# A helical minibinder against a Pseudomonas response regulatory domain

A loop tryptophan marked the binding site on the target, a response regulatory domain-containing protein from Pseudomonas. Nearby lay a helical surface of leucines, bordered by acidic residues and serines. The starting design, a 65-residue minibinder, faced this surface with two helices.

Target sequence: MPKTILIVEDDDLLRDLTAESLSSLYAVAMTCCANADEALHYLCNKEVPSLVMTDIHMPGSMDGLGLAHEIWRRWPTLPVILTSGDAVIDTGLLPARTAFLPKPWEISDLASLINKLVTLPPQVEA

Starting binder sequence: MDFSELSKRELRREIKESMAALREAYRTLKEYRRIGADPRDINAVQMNIEYFVNRIWALKMELDA

All structures were computed, and the effect of each replacement was inferred from predictions rather than measured. Each step was applied to the best design up to that point, called the parent sequence, and compared with it.

## The helical faces over the target's leucines

The predicted binding call for M19W+K30N+R33Q was a large loss. Binder Met19 had rested against target Leu13 and Asp16, while binder Arg33 had hydrogen-bonded to the backbone of target Ser24 and touched Val124. Binder Lys30 had no consistent partner. The variant could not be placed reliably. Tryptophan may have crowded the space methionine filled, but no replacement was tested alone.

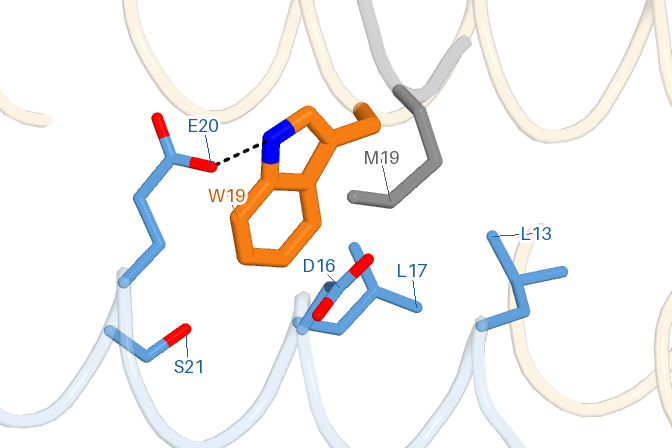
M19W near target Leu13, Asp16 and Leu17, with the old side chain gray, the new one orange and target residues blue. Each close-up shows one of several predicted models, with close polar atoms joined by dashes; a bond that most other predictions lack is treated as absent in the text.

L22A+V53P was worth a look, because it severely impaired predicted binding. Binder Leu22 had only grazed target Leu17, whereas binder Val53 had sat against target Leu17 and Ile107. No dependable complex emerged. Proline lacks the backbone hydrogen-bond donor that a helix uses, so distortion of the binder's second helix was a plausible cause.

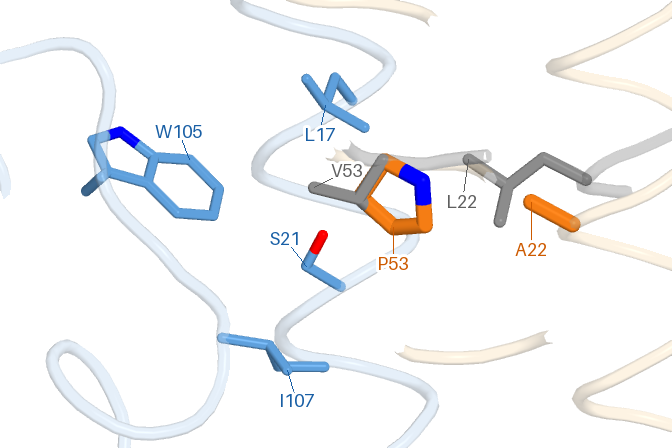
V53P and L22A beside target Leu17, Ser21, Trp105 and Ile107.

For I15S+L22W, the computed consequence for complex formation was a large loss. Binder Ile15 had covered target Leu13, and the variant's position on the target was uncertain. A small, polar serine may have left that leucine exposed, or tryptophan may have been too bulky at binder position 22.

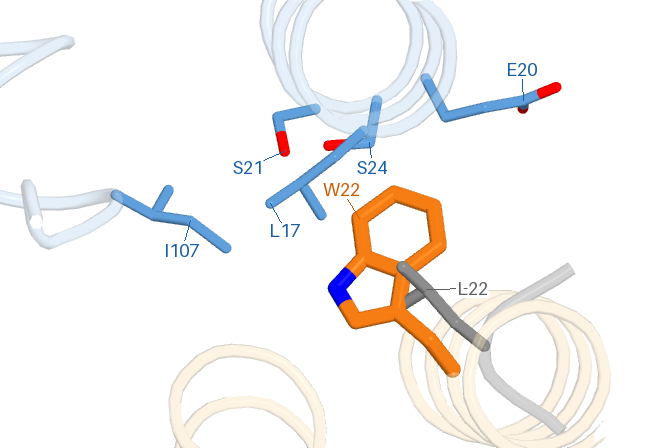
L22W with target Leu17, Glu20, Ser21, Ser24 and Ile107.

## The acidic rim

The modelled binding call for K60F was a large loss. Lys60, on the binder's second helix, had formed a salt bridge with target Asp11 while lying against Leu13 and Leu14. Phenylalanine still touched those residues but offered the aspartate no opposite charge, and binder Met19 and Ile56 lost contact with target Leu13. Lysine probably suited this boundary because it combines a nonpolar stem with a charged tip.

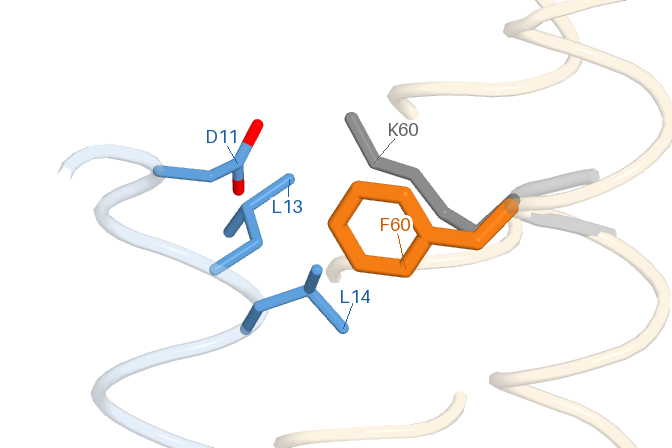
K60F against target Asp11, Leu13 and Leu14.

I15H+R23L+I49L merited attention, because it greatly weakened predicted binding. Binder Arg23 had formed salt bridges with target Asp16 and Glu20, which leucine could not supply. The other replacements altered the binder's cover over target Leu13 and its faint contact with target Ile107. With no trustworthy arrangement for the variant, lost charge pairing remained just one likely contributor.

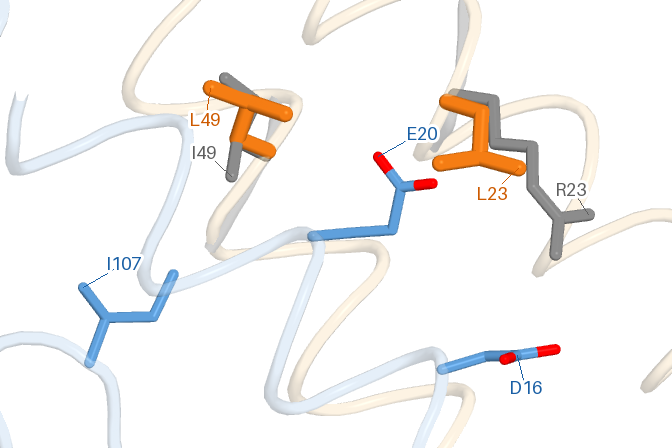
R23L and I49L near target Asp16, Glu20 and Ile107, with the variant laid onto the parent's pose.

## The binder's periphery

For E5H+Q46N, the predicted consequence for complex formation was a gain, and this variant became the parent sequence. Neither binder position 5, in a loop, nor position 46, in the second helix, touched the target consistently before or after. Binder Val53 lost its contact with target Ile107. The contacts did not explain the improvement.

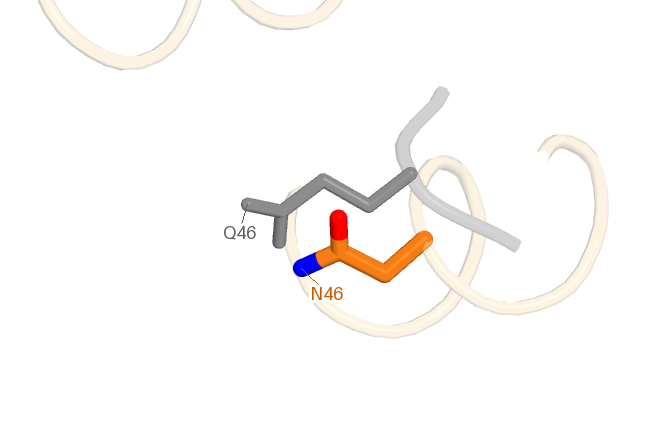
Q46N, with no target residue close enough to be drawn.

## The Trp105 loop and the neighbouring helix

The computed binding call for W57L was a large loss. Binder Trp57 had spanned target Leu14, Leu17, Lys103, Pro104 and Trp105, hydrogen-bonding to the Trp105 backbone. Leucine reached only Leu17 and Trp105 and could not form that bond. New contacts elsewhere, including binder Asn54 against target Glu106, did not compensate, suggesting that the broad indole ring mattered for bridging the target's helix and loop.

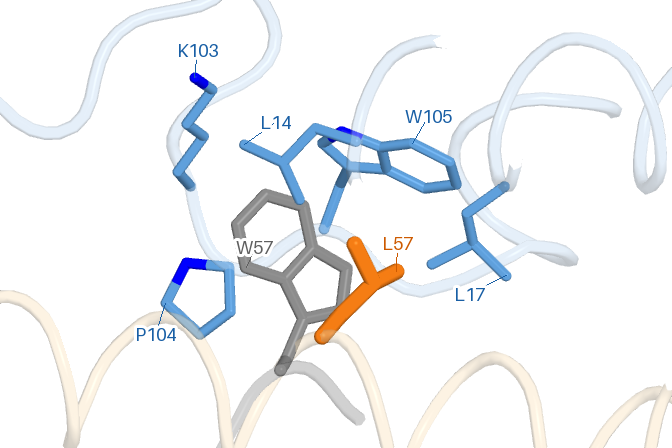
W57L among target Leu14, Leu17, Lys103, Pro104 and Trp105.

M19I+E50Y+K60T was worth a look, because it sharply reduced expected binding. Binder Met19 had lain across target Leu13, Asp16 and Leu17, and binder Glu50 against target Ile107. The variant had no well-defined placement. Threonine could not preserve binder Lys60's salt bridge to target Asp11, which fitted the K60F result, although the other replacements may also have hurt.

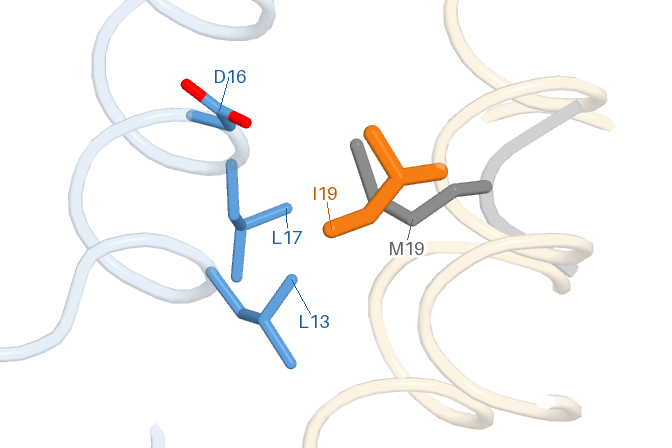
M19I beside target Leu13, Asp16 and Leu17.

For I15R+R23H+M61W, the modelled consequence was a large loss, with no reliable complex to inspect. The step put a charge where binder Ile15 had met target Leu13, and a bulky ring where binder Met61 had met target Pro104. Histidine, shorter and mostly neutral, was also probably a poor substitute for binder Arg23 opposite target Asp16 and Glu20.

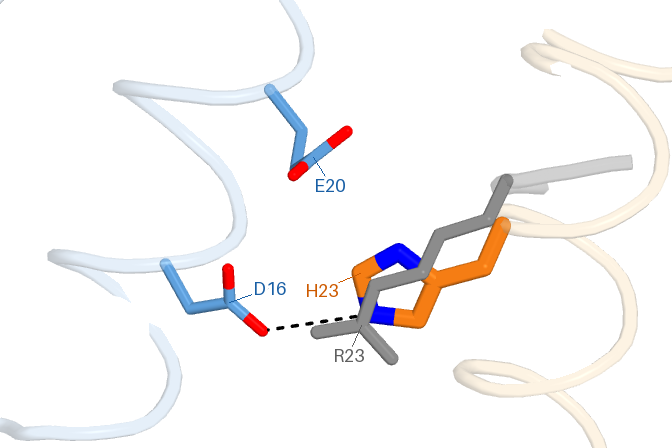
R23H opposite target Asp16 and Glu20.

The predicted binding call for W57Y was a large loss. Tyrosine touched the same target residues as binder Trp57 and still hydrogen-bonded to target Trp105, though the original bond to its backbone was gone. The contacts explained little of so large a drop. The indole's exact shape and bonding geometry may have mattered more than aromatic character alone.

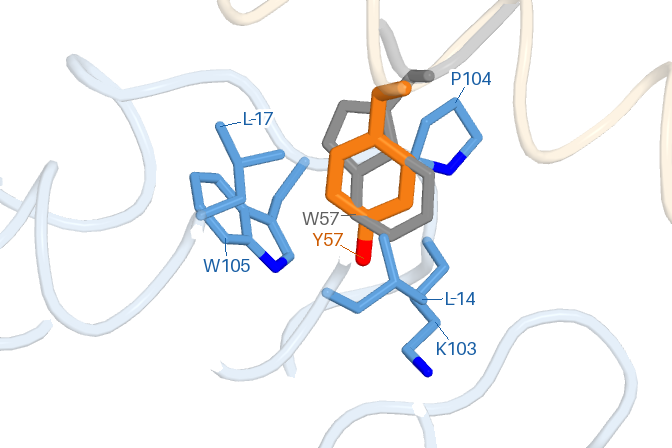
W57Y with target Leu14, Leu17 and the loop from Lys103 to Trp105.

I15Y+K60N deserved a look, because it strongly impaired computed binding. Binder Tyr15 stayed against target Leu13 and hydrogen-bonded to its backbone. Binder Asn60 traded the salt bridge with target Asp11 for a hydrogen bond and no longer reached Leu13, while binder Met19 lost target Leu13 and Asp16. The new hydrogen bonds apparently could not repay the lost charge pairing and nonpolar cover.

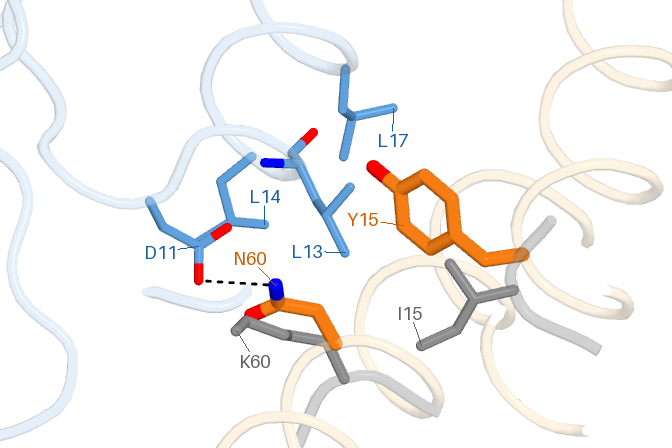
K60N and I15Y near target Asp11, Leu13, Leu14 and Leu17.

## The edge at target Ile107

For E50D, the predicted consequence for complex formation was essentially no difference, and the parent sequence was kept. The shorter aspartate only brushed target Ile107, where binder Glu50 had made firmer contact, but binder Val53 regained its contact there. The shifts may have offset each other.

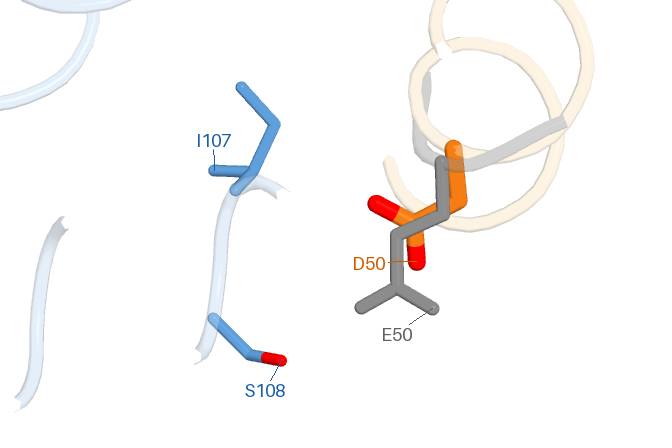
E50D beside target Ile107 and Ser108.

## The target's serines and C-terminal tail

The modelled binding call for R33L was a gain, and the replacement was carried forward. Binder Arg33 had hydrogen-bonded to the backbone of target Ser24 and, through its own backbone, to that of Ala126. Leucine instead settled against target Gln123 and Val124. Binder Leu22, Leu29 and Ile42 gained contacts with target Glu20, Ser24 and Val124, respectively, and binder Asp64 no longer sat near the like charge of target Asp11. A smaller, nonpolar side chain probably allowed a closer fit to the tail.

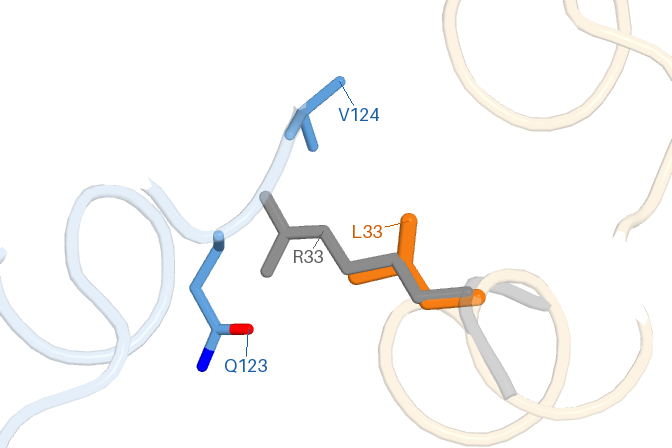
R33L near target Gln123 and Val124, with the old binder laid onto the new pose.

L29H+K30Q was worth examining, because it greatly reduced predicted binding. Binder Leu29 had rested on target Ser24, whereas histidine only skimmed Ser24 and Gln123. Binder position 30 stayed in marginal contact with target Gln123, and binder Ile42 and Val53 lost target Val124 and Ile107, respectively. Looser packing around binder position 29 was a plausible cause, though the step did not isolate it.

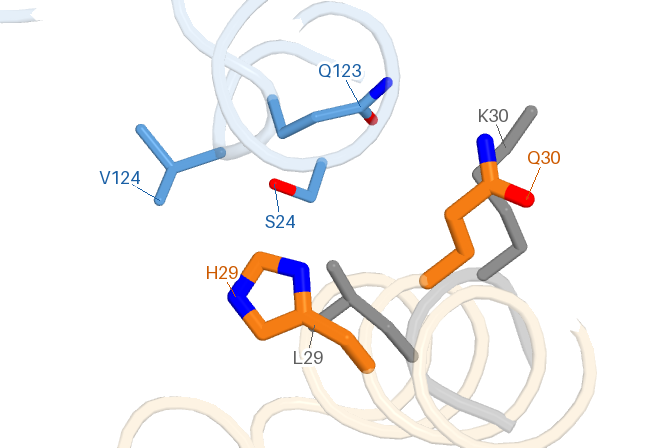
L29H and K30Q beside target Ser24, Gln123 and Val124.

For L29H+L33K+N54L, the computed consequence was a loss. Binder His29 and Leu54 had no lasting partners, and binder Lys33 scarcely reached the tail that leucine had lain against. Binder Tyr26 gained a hydrogen bond to target Ser21, but binder Arg23 lost its salt bridge with target Asp16. Reduced nonpolar contact near the tail may again have contributed.

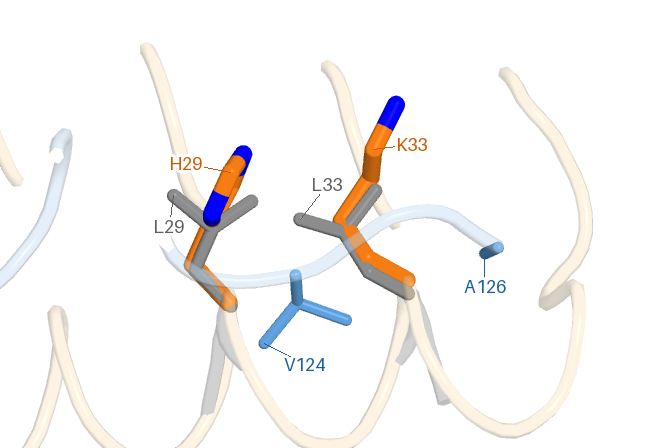
L33K and L29H near target Val124 and Ala126, with the old binder laid onto the new pose.

The predicted binding call for L33F+I56T was a loss. Binder Phe33 still met target Gln123 and Val124, and binder Thr56 still met target Leu13 and Leu17, but binder Ile42 and Val53 lost their respective contacts with target Val124 and Ile107. The larger ring may have shifted the tail, or threonine's hydroxyl may have suited the leucines poorly.

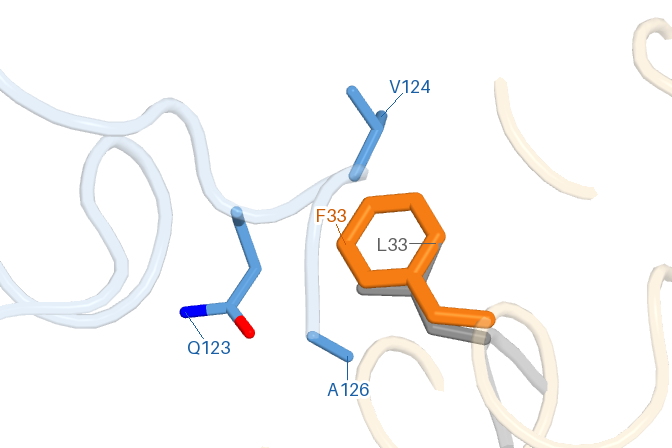
L33F against target Gln123, Val124 and Ala126.

Y26V+L33A+F52L was worth a look, because it improved predicted binding, and it became the parent sequence. Binder Val26 kept tyrosine's contacts with target Ser23 and Ser24 and added Glu20. Binder Ala33 only grazed the tail, but binder Leu29 gained target Val124, and binder Lys30 gained target Ser23 and Gln123. Binder position 52 had no regular partner before or after. Smaller side chains may have let the first helix sit closer, although binder Val53 lost target Ile107 and no single replacement could be credited.

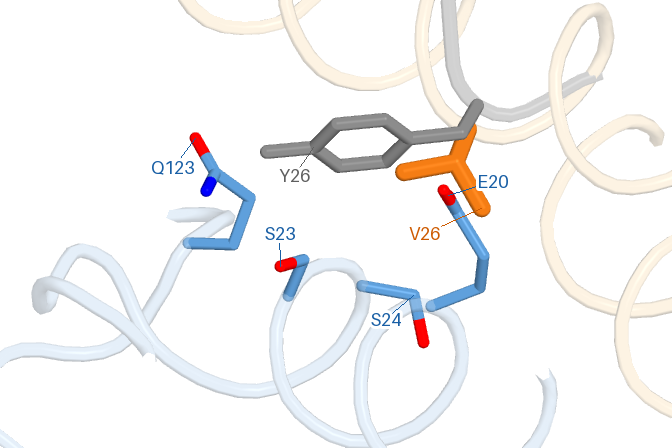
Y26V with target Glu20, Ser23, Ser24 and Gln123.

## The centre of the interface

For M19R+W57F, the modelled consequence for complex formation was a large loss. The binder adopted a different pose. Its Arg19 formed salt bridges with target Asp11 and Asp12 and kept Leu13, but gave up methionine's contacts with Asp16 and Leu17. Binder Phe57 retained only target Lys103 and Pro104, without the hydrogen bond to Trp105. The result fitted the earlier replacements of binder Trp57, though arginine may have shared the blame.

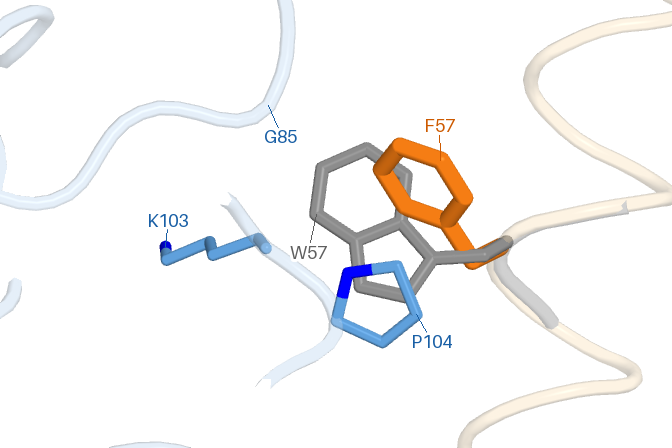
W57F near target Gly85, Lys103 and Pro104, with the old binder laid onto the new pose.

## The whole interface

The best design differed from the start by E5H+Y26V+R33A+Q46N+F52L. Its predicted binding ranked far above that of the starting design, and its interface was modelled with confidence.

Final binder sequence: MDFSHLSKRELRREIKESMAALREAVRTLKEYARIGADPRDINAVNMNIEYLVNRIWALKMELDA

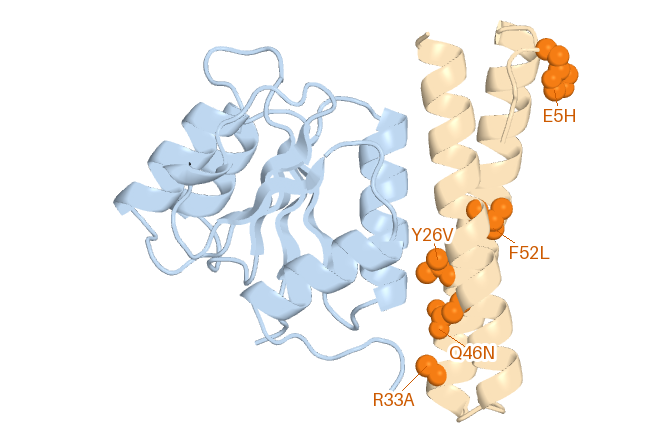
The whole final complex, with the target pale blue, the binder pale orange and side chains that differ from the start as orange spheres.

The predictions favored tryptophan at binder position 57, spanning the target's leucines and loop and bonding to the Trp105 backbone, and lysine at position 60, paired with target Asp11. Single replacements supported both choices. Combined steps gave less direct support to nonpolar binder Ile15, Met19, Val53 and Ile56 over target Leu13 and Leu17, and to positively charged binder Arg23 facing target Asp16 and Glu20.

Near the target's serines and tail, the predictions favored modest nonpolar side chains on the binder: Leu29, leucine or alanine at position 33, and Val26, though alanine and valine were only tested together. They weighed against smaller substitutes for binder Trp57 and against removing the charge at position 60. With less certainty about individual causes, they also disfavored losing binder Arg23, putting proline in the second helix, and placing polar or oversized side chains over the target's leucines.